# Reading substitutions in a nanobody against a DUF2470 protein

The target is a DUF2470 domain-containing protein from Eubacteriales.

Target sequence: MHDHHHTHEHGPDCGCGSGAHEHGPDCGCGEHAHEHGPDCDCGCHGHGNSVIDDALILSRSGTVRFEKPLRADSALDALVRKIQEICEAVAVDRVILGHVKALIQCEAGQAALSITRVDAPDVTVVGAWRDDAAVSECRLSLNILSVANTGARESVEALVAGLFE

Starting nanobody, numbered sequentially rather than by an antibody scheme: QVQLQESGGGLVQPGGSLRLSCAASGSSISDYRMGWYRQPPGKQREWVATISPTNLIRYADSVKGRFAISRDNAKNTVYLQMNDLKPEDTAVYYCNADDDDEESWGQGTQVTVSS

This is the structural model for those sequences.
């Protein structure tokens, strides 16, 4: 029972058919066939408005140094507090639509941080942890994914840069 | 100048439960790492549990799975829920507050686990 009446369509073109990945920045179409060149004027379909396509995604690794050595758990608390400030920039009603994760490595050992609710960070020590170690610096690998407040990218980048200064 | 007062200790049979409270005054505990320590008869004080301002919680291996520390910053109080108590848990239990500049201790509350 198909309706074959419609002599289609054939659309544009060029064959910007369904979707697909990337019609370049000015095109906004989906993927497939990244075709192009500057003269891809094929009248592509409108671009997808996937929330994931607009997500704020940031990864940064580096060393965080303290002004003076701290006890191991105090160093963790200091890092978690600074990371919670970043979480405030992307949270909606105290919840991150996405996640903020970090791996923290220092003299005391390793700890994994995951935050999806700003007020309830999940910190897990990995392996042995020497609470009596004096920690002057930590290696921090930070990963941020948020599908909310994505217009805050510059603010988040500044907060992240300040963390490593 | 945080001042700490423990309560909730007592005599309990093996397998029983107790909930200790540590009421703080003089300052808010919200920026303090709060902890429970205990001193068994004839032994040195030993660490039991800690909860940090950012909610990092750690336990001594001997109590993990049986004890639960919590804090209520609005009531300026820290709790230790102790379940499945054993005779070796017999000790004076102390509350501690530490923000790396100031450390305060309570006077302790006795917990005795005995038949």
């Amino acid at each position: 029972m198909h309706d074959h009446h419609h002599t289609h369509e054939h659309g544009p073109d060029c064959g910007c058919g369904s979707g697909a990945h990337e019609h370049g920045p000015d095109c906004g179409c989906g993927e497939h066939a990244h075709e192009h060149g500057p003269d891809c004027d094929c009248g592509c379909h409108g671009h997808g408005n996937s929330v994931i396509d607009d997500a704020l995604i940031l990864s940064r690794s580096g060393t965080v140094r303290f002004e003076k050595p701290l006890r191991a758990d105090s160093a963790l608390d200091a890092l978690v507090r600074k990371i919670q400030e970043i979480c405030e920039a992307v949270a909606v009603d105290r919840v991150i639509l996405g996640h903020v994760k970090a791996l923290i490595q220092c003299e005391a050992g390793q700890a994994a941080l995951s935050i999806t609710r700003v007020d309830a960070p999940d910190v897990t020590v990995v392996g042995a942890w020497r609470d009596d170690a004096a920690v002057s610096e930590c290696r921090l690998s930070l990963n941020i994914l948020s599908v909310a407040n994505t217009g805050a990218r510059e603010s988040v980048e500044a907060l992240v840069a300040g963390l490593f200064e | 100048q945080v001042q700490l007062q423990e309560s909730g200790g007592g005599l309990v049979q093996p397998g029983g439960s107790l909930r200790l409270s540590c009421a703080a005054s003089g300052s808010s505990i919200s920026d303090y790492r709060m902890g429970w320590y205990r001193q068994p008869p004839g032994k040195q004080r030993e660490w039991v549990a800690t909860i940090s301002p950012t909610n990092l919680i750690r336990y001594a291996d001997s109590v993990k799975g049986r004890f639960a520390i919590s804090r209520d910053n609005a009531k300026n109080t820290v709790y230790l829920q102790m379940n499945d108590l054993k005779p070796e848990d017999t000790a004076v239990y102390y509350c501690n507050a530490d923000d790396d500049d100031e450390e305060s201790w309570g006077q302790g509350t006795q917990v005795t686990v005995s038949s």

Every structure and binding effect described here is computed, and none is measured.

## R33L

What happens when an arginine in the binder's CDR1 becomes leucine? R33L ranks higher than the start and becomes the running best.

R33 makes a salt bridge with target D77 and a hydrogen bond to target S74, but it also sits near the positive charge of target R71. Leucine gives up both bonds and rests against target D73. Elsewhere, binder Y37 and T50 gain hydrogen bonds to target R71 and D73 respectively, binder S52 settles against D77, and binder N55 loses its bond to the backbone of target D119. Relief from charge repulsion, along with these new contacts, plausibly outweighs the losses.

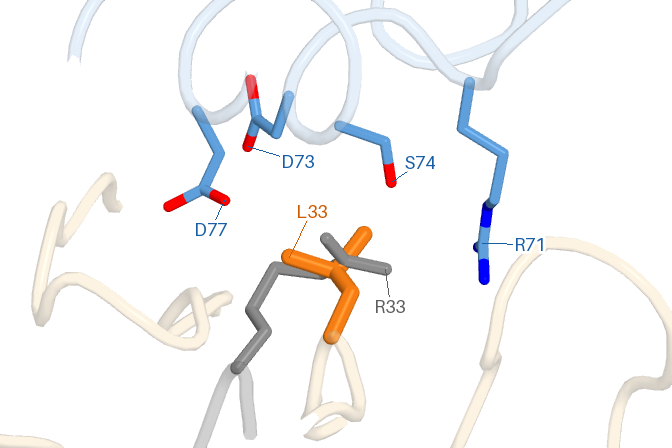
R33L, with the old side chain in gray, the new one in orange, and target R71, D73, S74 and D77 in blue. Here and below, any dashes link polar atoms that lie close in one sampled model; the text goes by what most predictions agree on, which may be fewer bonds.

## P53I + D98N

How does the binder take isoleucine for a CDR2 proline, together with asparagine for a CDR3 aspartate? This mutant is computed to be highly unfavorable.

In the running best, P53 touches target D77, and D98 forms a salt bridge with target R71. Asparagine has nearly the shape of aspartate but lacks the charge for that bridge. This is a possible cause, though the mutant has no reliable modelled position and the two substitutions cannot be separated here.

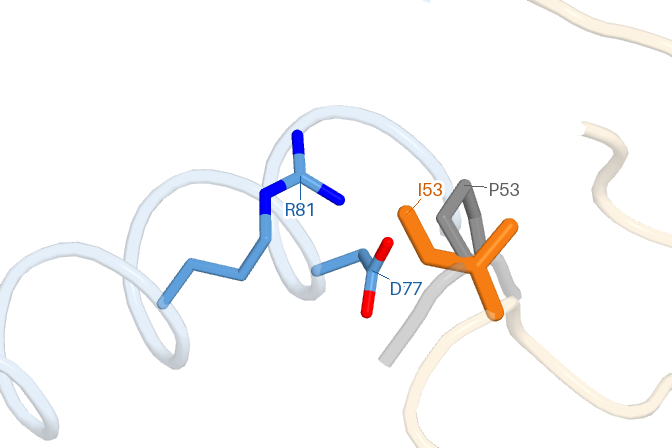
P53I beside target D77 and R81.

## S52P + D98T

What about threonine at binder position 98, paired with proline at 52? Predicted affinity falls sharply.

No dependable complex emerges, so only the old contacts offer clues. Proline lacks the hydroxyl with which S52 can hydrogen-bond to target D77, and it restricts the CDR2 backbone. Threonine, being neutral, cannot keep the salt bridge to target R71. Either loss might be enough.

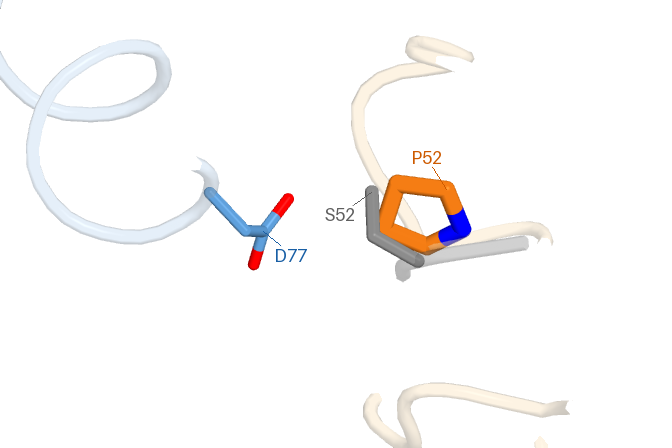
S52P next to target D77.

## L56R

What does a positive charge do in place of the CDR2 leucine? Alone, L56R ranks far lower than the running best.

L56 lies against target L76 and V123, a nonpolar patch well matched to leucine. The mutant cannot be placed on the target with confidence. Perhaps, with the rest of the loop as it stands, the arginine cannot bring its charged tip to a suitable partner.

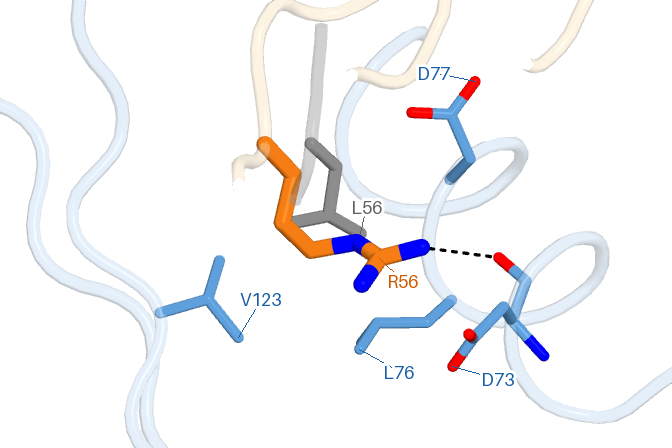
L56R among target D73, L76, D77 and V123.

## P53I + L56R + D98N

Does anything change when these three substitutions come together? The triple mutant is far inferior by the score, and the running best still carries only R33L.

The residues replaced touch target D77 through position 53, target L76 and V123 through 56, and target R71 through 98. Both CDR2 and CDR3 are altered, and without a trustworthy structure the contacts cannot show which change matters most.

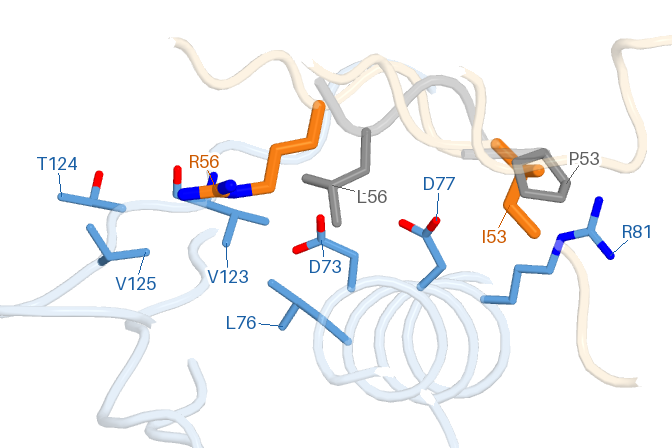
L56R and P53I, with target residues including D73, L76, D77, R81 and V125.

## R58Y

Can an aromatic ring stand in for the arginine at binder position 58? R58Y is predicted to be severely damaging.

This CDR2 arginine forms salt bridges with target D73 and D131 and lies along target V125 and W129. Tyrosine brings a broad, rigid ring to that acidic site, and how the mutant would dock is uncertain. Lost charge may contribute, but a poor fit for the ring could matter just as much.

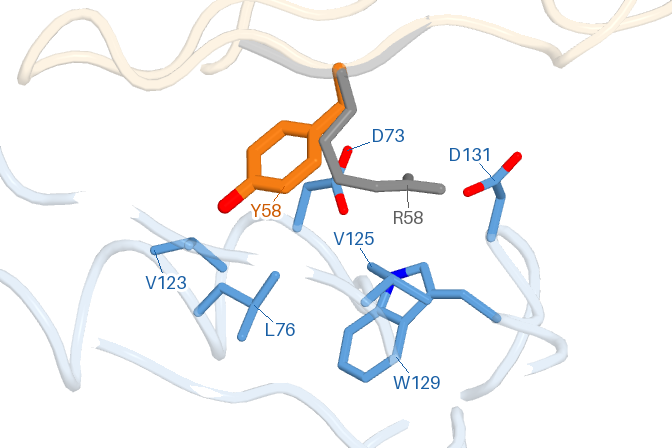
R58Y laid onto the earlier design's pose, near target D73, V125, W129 and D131.

## T50Y + P53I

How does tyrosine fare at position 50 of CDR2, alongside isoleucine at 53? The pair ranks much lower than the running best.

T50 hydrogen-bonds to target D73. Tyrosine also has a hydroxyl, but holds it much farther from the backbone, so it may overshoot this partner or crowd the interface. That remains a guess, since no clear binding arrangement is found and P53, which touches target D77, changes too.

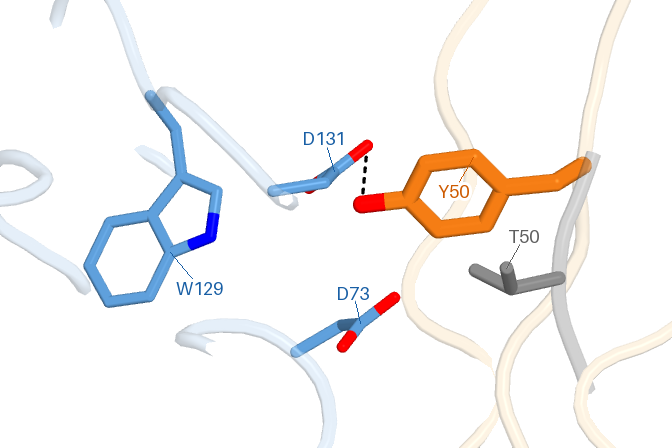
T50Y with target D73, W129 and D131.

## P53I + L56R

What should we expect from these two CDR2 substitutions with nothing else changed? Predicted affinity rises greatly, and both join R33L in the running best.

The binder shifts on the target. I53 touches target D77 and V80, and its backbone hydrogen-bonds to D77, plausibly through the amide hydrogen that proline lacks. R56 leaves the patch that leucine occupied, lying against target V125 and forming a salt bridge with target D73. The backbone of binder D31 gains a bond to target R81, while binder L33 reaches target S74 and binder T54 reaches target P121. Binder T50 and S52 lose their bonds to D73 and D77.

L56R is damaging alone, so its value depends on position 53, perhaps because the shift gives its charge a partner. This mutant also differs from the earlier triple only in keeping D98, which isolates D98N as very damaging in this setting.

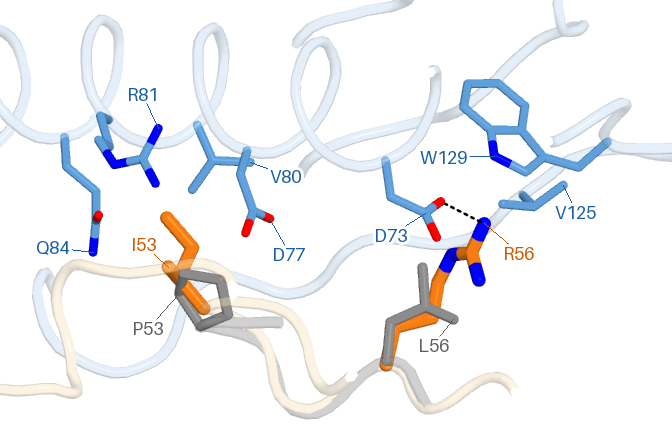
L56R and P53I, with the old binder laid onto the new pose, near target D73, D77, V80 and V125.

## D31N + I53L

Do two conservative substitutions, one in CDR1 and one in CDR2, make a difference? The mutant is inferior by the score and is not kept.

N31 retains the backbone bond to target R81. L53 retains the backbone bond to target D77, still touches D77 and V80, and even reaches R81. The contacts do not explain the decline, and an added contact evidently need not mean a better design.

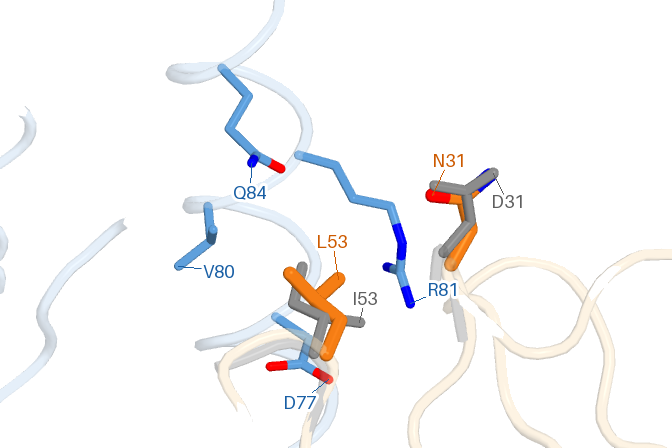
I53L and D31N with target D77, V80, R81 and Q84.

## R58K + D100M

What follows from lysine at position 58 of CDR2 and methionine at 100 of CDR3? Together they are computed to be strongly unfavorable.

R58 bridges to target D73 and D131, and lysine keeps its charge but has a different reach and fewer hydrogen-bonding options. D100 touches target A78 and forms a salt bridge with target R81, for which methionine offers no comparable polar bond. The mutant's placement is unreliable, and either substitution could be responsible.

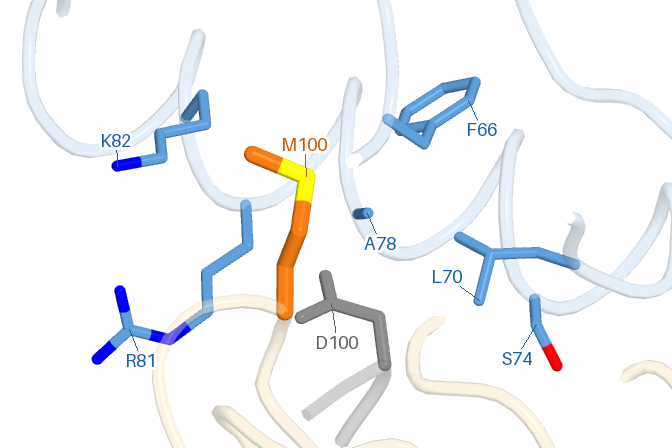
D100M near target L70, S74, A78 and R81.

## D31N + I53P + D99L

What if proline returns to binder position 53 while two aspartates become neutral? This combination ranks far below the running best.

All three original residues make hydrogen bonds through their backbones: D31 and D99 to target R81, and I53 to target D77. Such bonds can survive a new side chain, as N31 has shown, but proline alters the backbone itself. It also restores the unfavorable pairing of P53 with R56. Proline is thus a natural suspect, although no convincing complex is available to clear the other two.

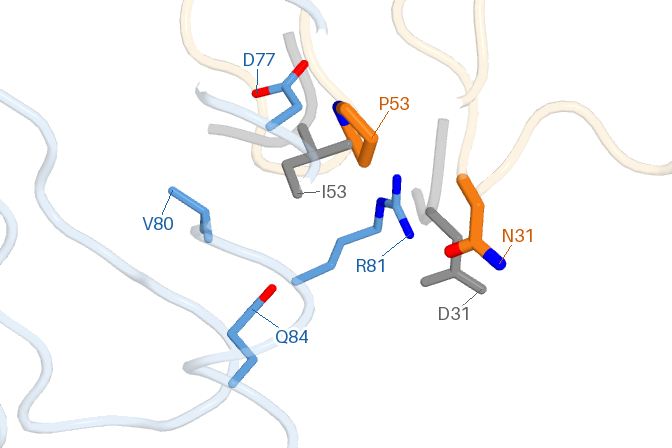
I53P and D31N beside target D77, V80, R81 and Q84.

## D31T + D100S

How do small hydroxyl side chains compare with the aspartates at binder positions 31 and 100? The pair is predicted to be advantageous and enters the running best.

T31 keeps the backbone bond to target R81. S100 still touches target A78, trades the salt bridge with R81 for a hydrogen bond, and adds bonds to the side chain and backbone of target S74. Serine may fit this polar stretch of helix better, though the gain belongs to the two substitutions together.

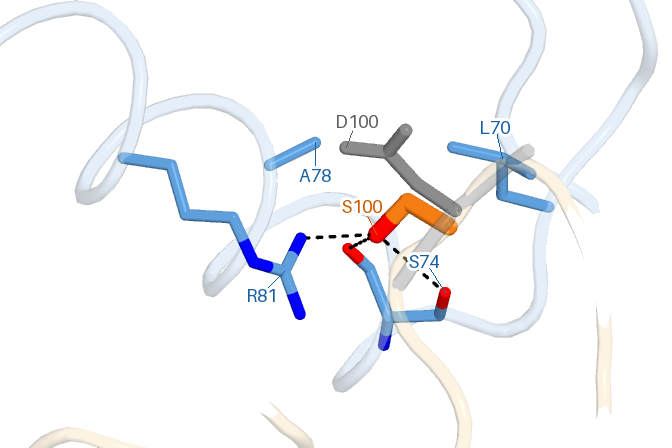
D100S with target L70, S74, A78 and R81.

## T54Y + N55G

What comes of enlarging one CDR2 side chain and removing its neighbor's? Predicted affinity falls, so the running best stands.

T54 nestles against target V80, P121 and V123. Tyrosine keeps both valines but exchanges P121 for target L76. Neither asparagine nor glycine at 55 makes a lasting contact. The ring may suit this nonpolar patch less well, or glycine may loosen the loop.

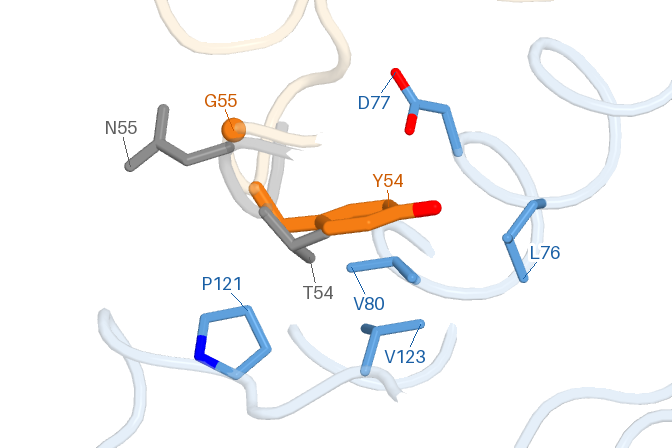
T54Y and N55G near target L76, V80, P121 and V123.

## I29F + R58S + D101S

Where does a mutant land with one substitution in each CDR? It is superior by the score, and all three are carried forward.

S58 hydrogen-bonds to target D131 and stays against it, giving up arginine's salt bridges. S101 keeps a backbone bond to target K68, and position 29 has no persistent contact before or after. Binder framework residue W47 now meets target R71 and D132, and binder T50 bonds to R71. Binder Y37 loses its bond to R71, and binder R56 loses its bridge to target D73.

A positive charge at 58 is therefore dispensable here. The smaller serine might let the framework approach, but no mutant isolates its effect.

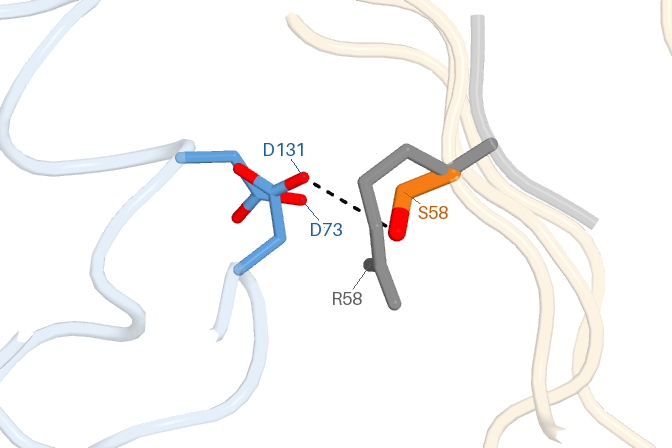
R58S with target D73 and D131.

## T31W + R56H

How does the binder respond to tryptophan in CDR1 and histidine in CDR2? The two are predicted to be very damaging.

In the running best, R56 lies along target V125 and forms a salt bridge with target D131. Histidine is shorter and mostly neutral, so it probably cannot do both. Tryptophan's bulk could also disturb the backbone bond from position 31 to target R81. With the docking unresolved, both explanations remain open.

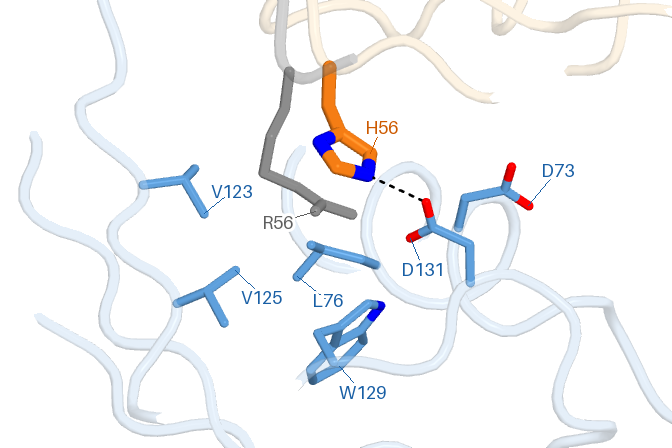
R56H among target D73, V125, W129 and D131.

## L33R + I53P + S100D

What happens when three binder positions revert to their starting residues? The mutant ranks much lower, leaving the running best unchanged.

It has no well-defined position on the target. Replacing L33, which touches target D73 and S74, may revive the repulsion with target R71. Proline threatens the backbone bond to target D77, and aspartate may forfeit serine's bonds to S74. All of this fits the earlier mutants without singling out one cause.

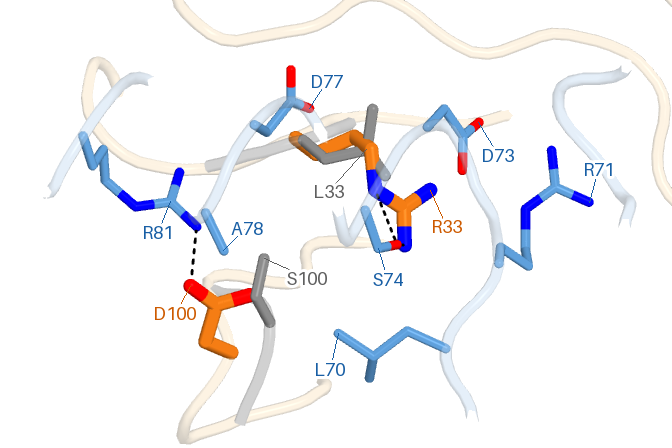
L33R and S100D near target R71, D73, S74, D77 and R81.

## The resulting design and what the target wants

The overall best carries I29F + D31T + R33L + P53I + L56R + R58S + D100S + D101S. It ranks far higher than the start, and its interface is predicted with confidence.

Final sequence: QVQLQESGGGLVQPGGSLRLSCAASGSSFSTYLMGWYRQPPGKQREWVATISITNRISYADSVKGRFAISRDNAKNTVYLQMNDLKPEDTAVYYCNADDSSEESWGQGTQVTVSS

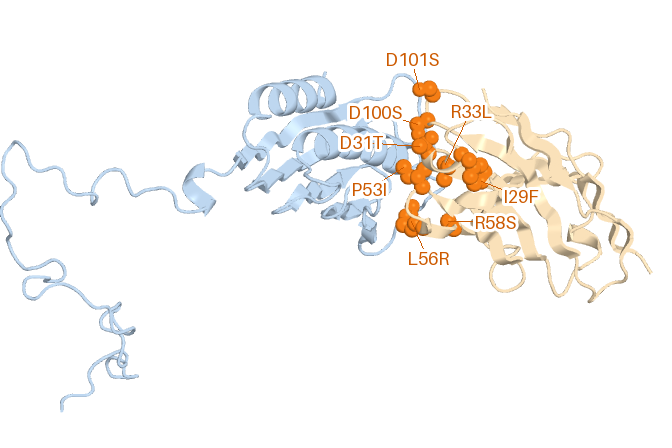
The whole final complex, with the target pale blue, the binder pale orange, and side chains that differ from the start as orange spheres.

The predictions favor a binder that covers the target helix from D73 to R81 with both nonpolar side chains and hydrogen bonds. At binder position 33, leucine is preferred to arginine. In CDR2, they favor isoleucine at 53 with its backbone bond to target D77, together with arginine at 56 reaching past target V125 to an aspartate. A compact T54 suits target V80, P121 and V123, while the small, polar T50 and S58 and the framework W47 meet the target's charged R71, D73, D131 and D132.

In CDR3, the predictions favor keeping aspartate at 98 and a small polar residue at 100, both facing target S74. Backbone bonds from binder 31, 98 and 99 hold target R81, and one from 101 holds target K68.

They argue against asparagine at 98, tyrosine at 58, and arginine at 56 while proline occupies 53. Large rings at 31, 50 and 54, proline at 52, histidine at 56 and methionine at 100 also look risky, though each appears only alongside other substitutions.